Researcher: The target is a bacterial RelE/StbE family addiction module toxin: MLQIHFSKQFKKDYKKILKNKKVLKRLQEVISILAQNKELDKNCYPHFLKGKYQKYQECHVLPDLLLIYRIDNNKLILYLIRISSHSEIFE

The starting antibody Fv, numbered sequentially along each chain, is: VH: EVKLLESGPGLVAPSESLSITCTISGFSIEIFGVSWIRQPPGKGLEWLGVIWTLGATDFNSLFKSRLSITRDNSKSQVFLEMDSLQTDDTAMYYCAKEDPYGVLDYWGQGTSVTVSS VL: EIVMTQSPKFMSTSIGDRVNITCKATQNVGYYVTWYQQKPGQSPQALIFLASKRITGVPARFTGSGSGTDFTLTINNVKSEDLADYFCLQNDDAQSTFGSGTKLEIK

A model of the two together, with the target as the first chain:
Amino acid sequence: MLQIHFSKQFKKDYKKILKNKKVLKRLQEVISILAQNKELDKNCYPHFLKGKYQKYQECHVLPDLLLIYRIDNNKLILYLIRISSHSEIFE
Amino acid sequence: EVKLLESGPGLVAPSESLSITCTISGFSIEIFGVSWIRQPPGKGLEWLGVIWTLGATDFNSLFKSRLSITRDNSKSQVFLEMDSLQTDDTAMYYCAKEDPYGVLDYWGQGTSVTVSS
Amino acid sequence: EIVMTQSPKFMSTSIGDRVNITCKATQNVGYYVTWYQQKPGQSPQALIFLASKRITGVPARFTGSGSGTDFTLTINNVKSEDLADYFCLQNDDAQSTFGSGTKLEIK
């Protein structure tokens, strides 16, 4: 079981989605799997990012909603970095 | 192992408030959601609400104005508060764990609440 | 708000029979339906999740089917220990909704 660390930017992103309770439910499901250090369903398309972000992973909570995260297997920490659209994260 | 145990007042007078504590072991309430469900005597199950990661909640619209769900992560406890009780709020009250598929996979034994003068 | 209309409300059957219990949702819930069994004096237990997948340890005589708005729990070769109330639950929406329940009695 991993400990969860929420970045400052993740908390800001999270506030934007608080009113959409179905989105929160789907995010909760993904977080619960990741915190158990288990593999996500293929439909989430989990993968490592490239370039300067290559230690981070992303997955699709919804088709247009990405979770950016990092797992530190030595410290047993799940870092939640971003929860937002592709354009808001990368543009 | 996963365990949930409800603890409530048993008897409540009409118009007063209800507080029930769910004491949890065997999983983290920061990782898994916890739902509240009630069952009036001889009737079906009614979903009341849930608390998730970072403390976000959602409620059954019929009860939303009267319900509050909070937690204490250090004590591994989740709290249900309901205001303005009436006799038709008499029920068995359960807390339950959500799994990653939204299944209520572990339930407490329930605590009986009777609303009567 | 999604309403789950469950039928029948009451069913009396014999050991060895096949039983069908249905739930109809007022909106498309995909396959996000879970079936629960509640034996007398006990807390509910999950039987079927994602409309058709059995929870570990649930006997194969319990099967689930359907998607969208129409869902069925089938109990093949009913046994005396199947005396219980049965509930569907949609968990597609953040506000989950139970069906009204089906009381199954064994003659």

Modeller: All structures and binding outcomes here come from computed models of the complex, not from measurement.

Researcher: What happens with heavy-chain threonine 53 to isoleucine and glycine 102 to serine?

Modeller: Predicted affinity rises, and this variant becomes the baseline. In CDR-H2, Ile53 gives up threonine's side-chain hydrogen bond to target Gln28 but adds packing against Tyr14. In CDR-H3, Ser102 hydrogen-bonds to target Glu29, which glycine only grazed. Either mutation could be responsible.

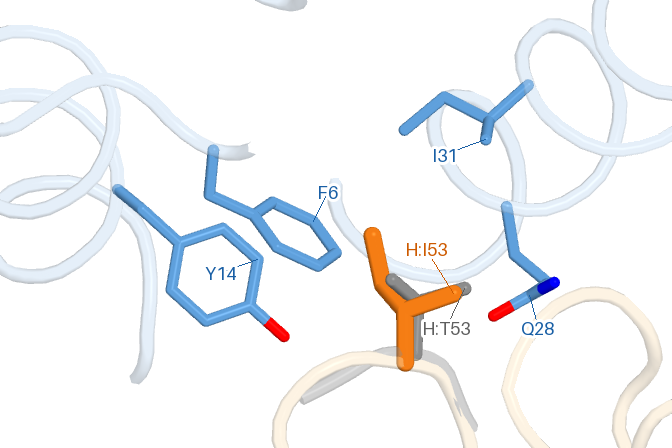
Heavy-chain threonine 53 to isoleucine beside target Phe6, Tyr14 and Gln28, with old side chains gray, new ones orange and target residues blue. The close-ups each come from a single predicted structure, whose polar contacts are dashed; only those that persist from model to model count as bonds in the text.

Researcher: And heavy-chain isoleucine 31 to lysine and phenylalanine 32 to tyrosine, with light-chain alanine 94 to aspartate?

Modeller: This is expected to be a much weaker binder, so the baseline stands. No reliable pose emerges. Ile31, in CDR-H1, lay against target Met1, Ile4 and Ala35, a greasy patch that probably dislikes charge, but the mutations cannot be separated.

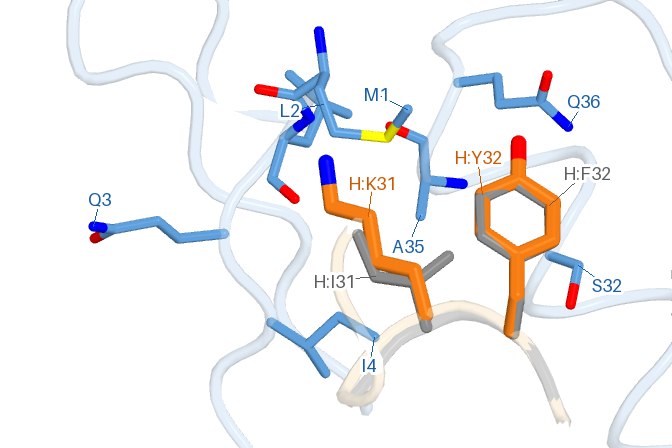
Heavy-chain isoleucine 31 to lysine and phenylalanine 32 to tyrosine, overlaid on the earlier pose near target Met1, Ile4 and Gln36.

Researcher: What about heavy-chain isoleucine 31 to leucine and tryptophan 52 to serine?

Modeller: The pair is predicted to be very harmful and is dropped. Again the placement is uncertain. Trp52, in CDR-H2, covered target Leu24, Lys25 and Gln28, which little serine could hardly do, though leucine may share the blame.

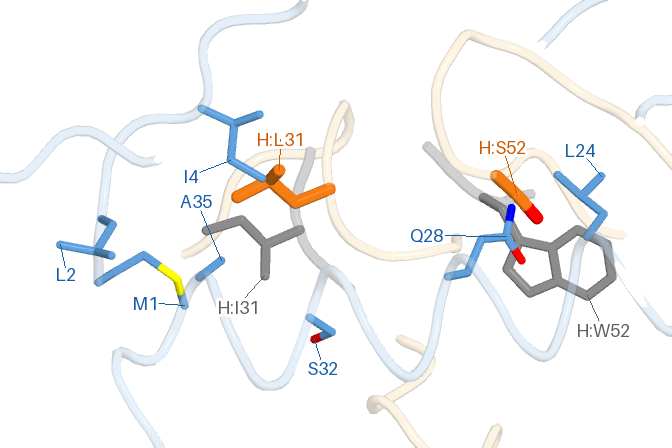
Heavy-chain isoleucine 31 to leucine and tryptophan 52 to serine, with target Ile4, Leu24 and Gln28.

Researcher: Suppose heavy-chain tryptophan 52 goes to phenylalanine, aspartate 58 to asparagine and serine 102 to glycine?

Modeller: That comes out behind in the prediction and is not kept. The smaller ring misses target Leu24, and glycine loses the bond to Glu29. These losses may outweigh a new hydrogen bond from Asn58, in CDR-H2, to the target's Lys21 backbone.

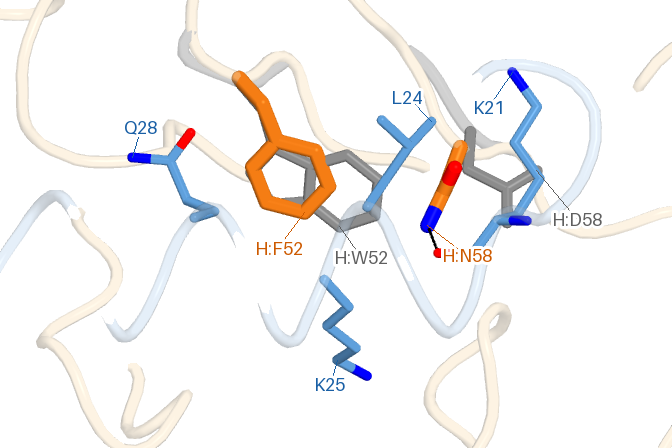
Heavy-chain tryptophan 52 to phenylalanine and aspartate 58 to asparagine, with target Lys21, Leu24 and Lys25.

Researcher: How does heavy-chain proline 100 to serine fare?

Modeller: Predicted affinity rises sharply, giving a new baseline. This CDR-H3 proline simply rested against target Ser32 and Ile33. Serine keeps the Ile33 contact and hydrogen-bonds to Ser32 and Gln36. Satisfying those polar groups probably more than repays a lost bond between the heavy-chain Ile31 backbone and target Ser32.

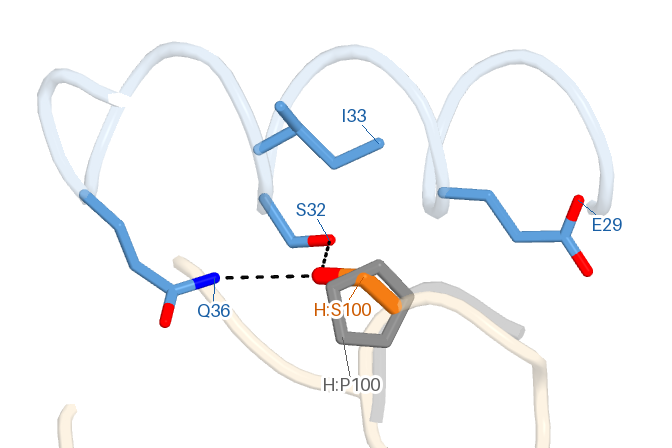
Heavy-chain proline 100 to serine, with target Ser32, Ile33 and Gln36.

Researcher: And heavy-chain isoleucine 31 to leucine alone?

Modeller: Predicted affinity falls steeply, so isoleucine stays. Leucine still touches target Ile4 and Ala35 but loses Met1 and Ser32, and new light-chain contacts do not compensate. The two side chains are isomers, so shape seems to matter: isoleucine branches nearer the backbone.

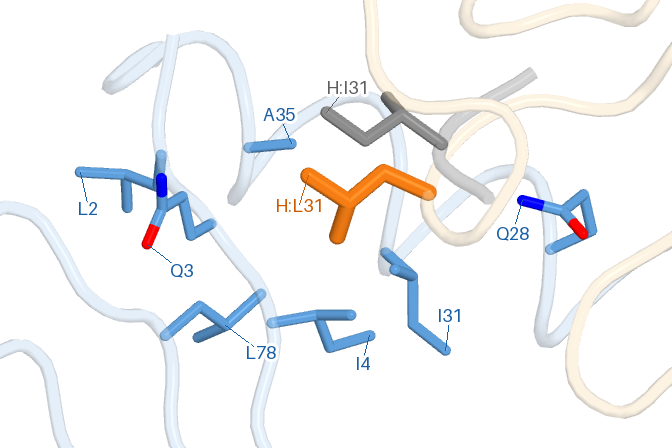
Heavy-chain isoleucine 31 to leucine, with target Ile4, Gln28 and Ala35.

Researcher: What of heavy-chain aspartate 58 to threonine with light-chain aspartate 92 to glutamate?

Modeller: They are predicted to be harmless but no help, and the baseline is unchanged. Thr58 still leans on target Lys21. Glu92, in CDR-L3, preserves the salt bridge to target Lys22, whose flexible side chain can presumably meet either acid.

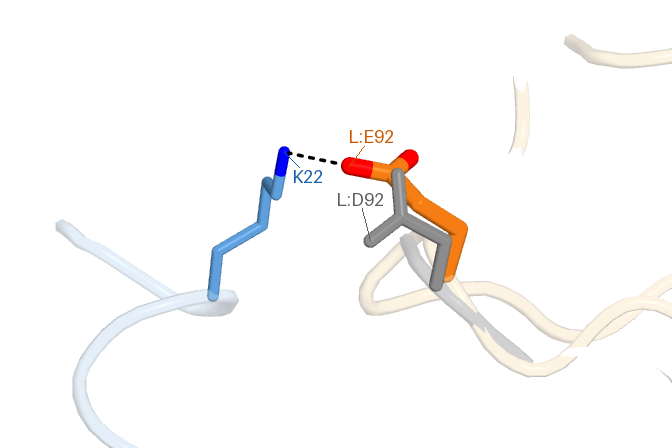
Light-chain aspartate 92 to glutamate, with target Lys22.

Researcher: How about heavy-chain isoleucine 31 to valine and aspartate 58 to asparagine, plus light-chain tyrosine 32 to arginine?

Modeller: This variant is expected to be a stronger binder, and all three carry forward. Val31 and Asn58 retain their predecessors' contacts. In CDR-L1, where tyrosine had no consistent partner, Arg32 forms a salt bridge with target Glu29, though it also approaches the positive Lys25. That bridge is a plausible cause, but it is not isolated.

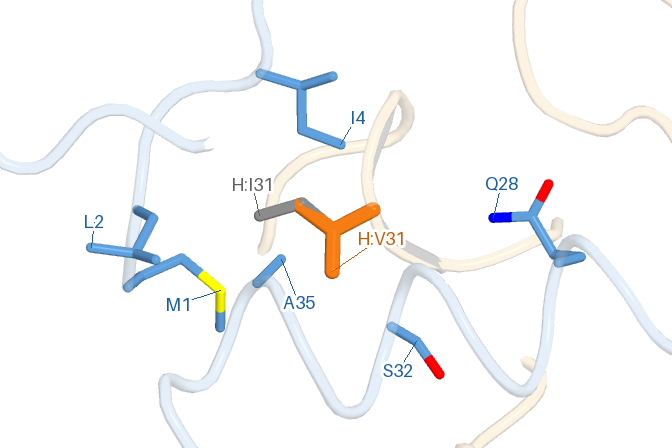
Heavy-chain isoleucine 31 to valine, with target Met1, Ile4, Ser32 and Ala35.

Researcher: What if heavy-chain valine 31 returns to isoleucine?

Modeller: Predicted affinity is about level, so valine remains. Both touch the same target residues and both branch at the beta carbon, unlike leucine. The previous gain therefore probably came from the other mutations.

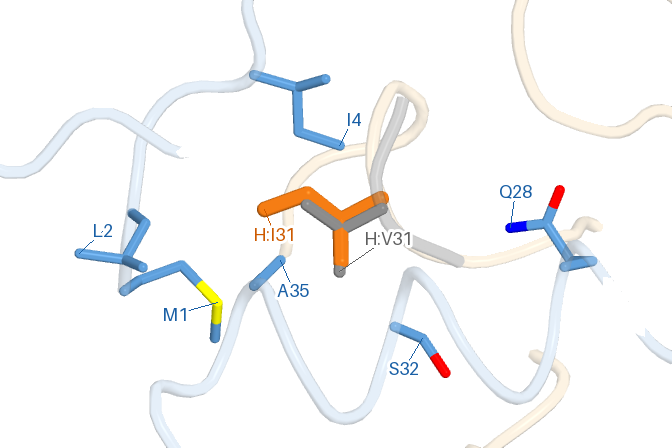
Heavy-chain valine 31 to isoleucine, with target Met1, Ile4, Ser32 and Ala35.

Researcher: And heavy-chain isoleucine 53 to phenylalanine, leucine 54 to valine and serine 100 to threonine?

Modeller: The set comes out far behind in the prediction and is discarded. Phe53 reaches target Leu27 and Ile31 but loses Phe10 and the backbone bond to Tyr14. Its CDR-H2 neighbour Val54 falls short of target Phe10 and Lys11. Thr100, despite its hydroxyl, no longer bonds to target Ser32 or Gln36. Any of these could contribute.

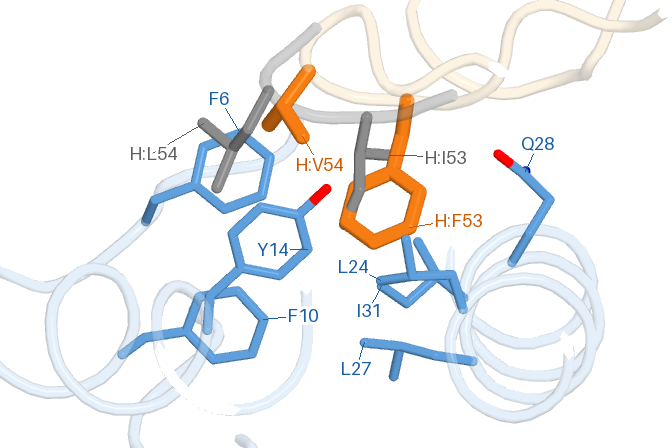
Heavy-chain isoleucine 53 to phenylalanine and leucine 54 to valine, with target Phe6, Phe10 and Tyr14.

Researcher: What about heavy-chain serine 100 to tyrosine and serine 102 to aspartate?

Modeller: Expect a much weaker binder; both serines stay. Tyr100 touches target Ile33 without making serine's hydrogen bonds. Asp102 brings a negative charge close to target Glu29, likely turning an attraction into a repulsion.

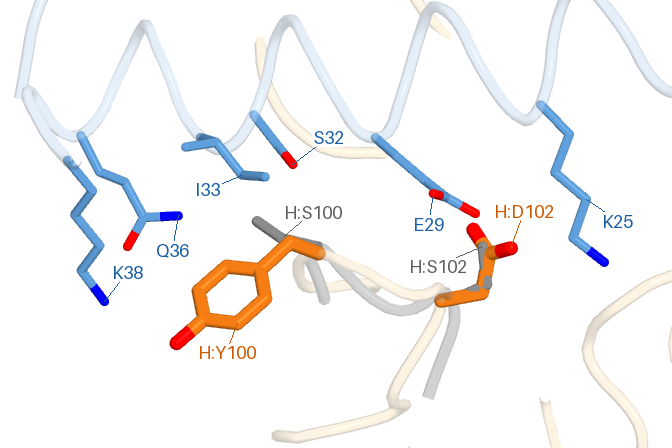
Heavy-chain serine 100 to tyrosine and serine 102 to aspartate, with target Glu29, Ser32 and Gln36.

Researcher: And heavy-chain serine 102 to aspartate by itself?

Modeller: It is predicted to be very harmful and is left out. The binder is modelled in a different pose, with Asp102 forming salt bridges to target Lys11 and Lys15. Repulsion from Glu29 may disfavor the original arrangement, and new salt bridges need not mean a better interface.

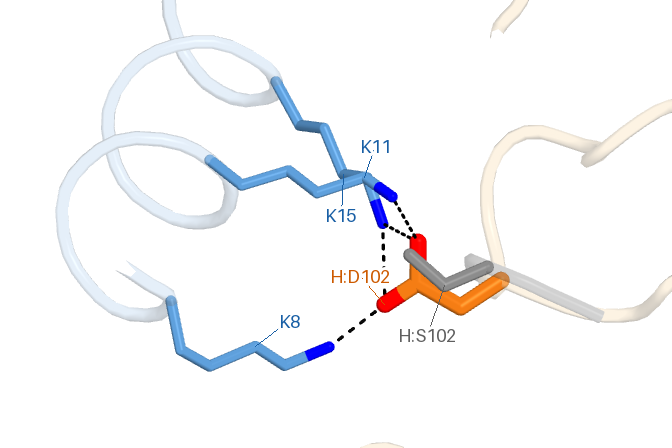
Heavy-chain serine 102 to aspartate near target Lys8, Lys11 and Lys15, with the old binder overlaid on the new pose.

Researcher: What does heavy-chain leucine 54 to glutamate do?

Modeller: Predicted affinity falls, so leucine is retained. It lay against target Phe6, Phe10, Lys11 and Tyr14, whereas glutamate keeps only Phe6 and Tyr14 and forms no salt bridge with Lys11. This aromatic surface appears to prefer a hydrophobic partner.

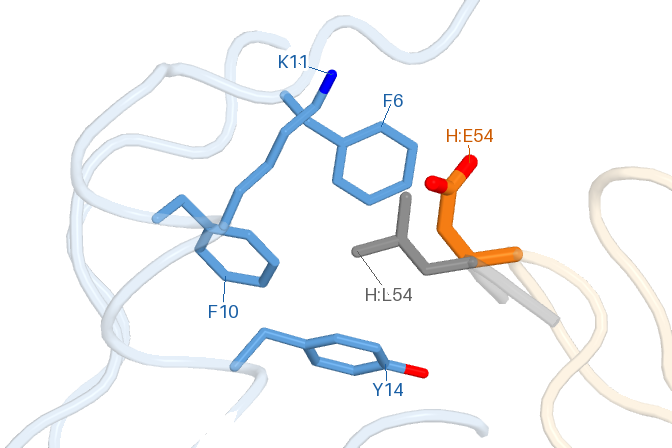
Heavy-chain leucine 54 to glutamate, with target Phe6, Phe10, Lys11 and Tyr14.

Researcher: And returning heavy-chain isoleucine 53 to threonine?

Modeller: That is predicted to be harmless, with no gain, so Ile53 stays. Threonine loses target Phe6 and Phe10 but keeps the backbone hydrogen bonds to Tyr14 and Gln28, which may matter more. This hints that heavy-chain Ser102 drove the first variant's gain, although the background has since changed.

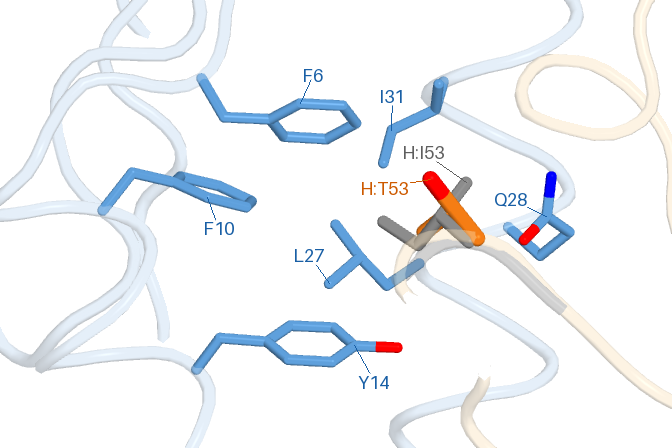
Heavy-chain isoleucine 53 to threonine, with target Phe6, Phe10, Tyr14 and Gln28.

Researcher: How do heavy-chain phenylalanine 32 to methionine, asparagine 58 to tryptophan and serine 100 to tryptophan fare?

Modeller: They come out behind in the prediction and are not adopted. Met32, in CDR-H1, loses the ring's contact with target Gln36, while Trp58 still touches Lys21. Trp100 reaches target Lys38 but forfeits the hydrogen bonds to Ser32 and Gln36. New contacts elsewhere apparently cannot cover the losses.

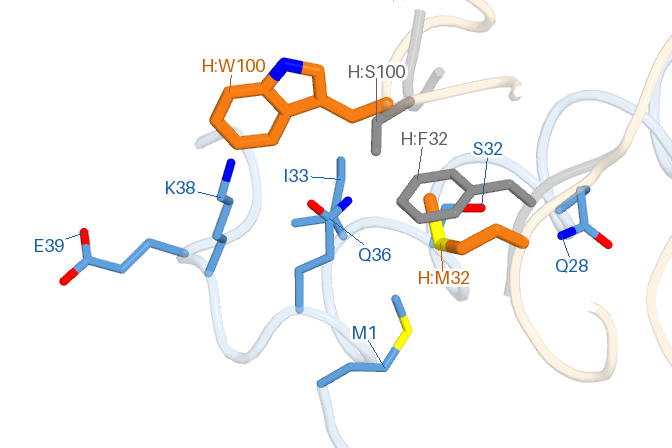
Heavy-chain phenylalanine 32 to methionine and serine 100 to tryptophan, with target Ser32, Gln36 and Lys38.

Researcher: What about light-chain asparagine 91 to isoleucine?

Modeller: Predicted affinity hardly moves, and the baseline holds. This CDR-L3 position bonds to target Lys25 through its backbone, which isoleucine does equally well.

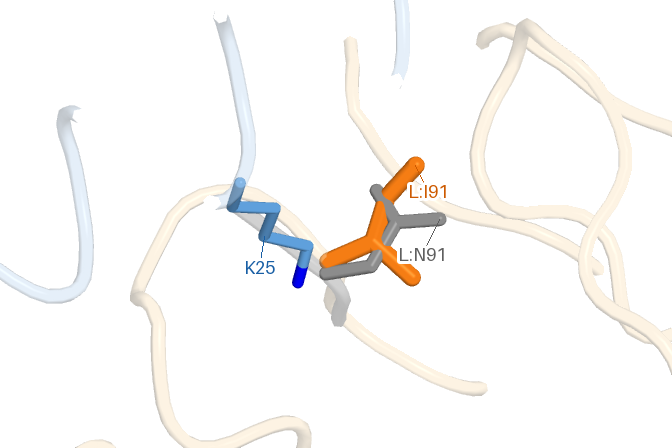
Light-chain asparagine 91 to isoleucine, with target Lys25.

Researcher: Which design is best overall?

Modeller: The one with heavy-chain Val31, Ile53, Asn58, Ser100 and Ser102 and light-chain Arg32. It is confidently modelled and expected to be a much stronger binder than the start: VH: EVKLLESGPGLVAPSESLSITCTISGFSIEVFGVSWIRQPPGKGLEWLGVIWILGATNFNSLFKSRLSITRDNSKSQVFLEMDSLQTDDTAMYYCAKEDSYSVLDYWGQGTSVTVSS VL: EIVMTQSPKFMSTSIGDRVNITCKATQNVGYRVTWYQQKPGQSPQALIFLASKRITGVPARFTGSGSGTDFTLTINNVKSEDLADYFCLQNDDAQSTFGSGTKLEIK

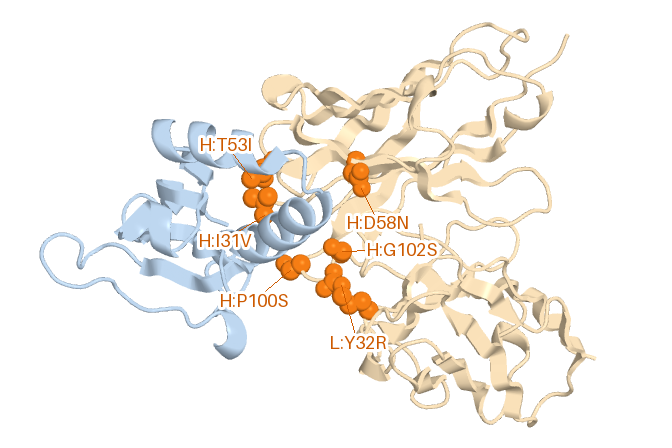
The final complex, target pale blue and binder pale orange, with changed side chains as orange spheres.

Researcher: So what does this target want?

Modeller: The predictions favor small hydrogen-bonding side chains facing its polar helix surface: heavy-chain Ser100 for target Ser32 and Gln36, and Ser102 for Glu29. They favor valine or isoleucine at heavy-chain 31 against target Met1, Ile4 and Ala35, and leucine at 54 against the aromatic patch. Heavy-chain 53 accepts isoleucine or threonine, while Phe32 and Trp52 seem worth keeping, though neither was changed alone. On the light chain, the favored design pairs Arg32 with target Glu29 and an acid at 92 with Lys22.

The heavy-chain residues to avoid are leucine at 31, glutamate at 54, aspartate at 102 and, less certainly, anything larger than serine at 100.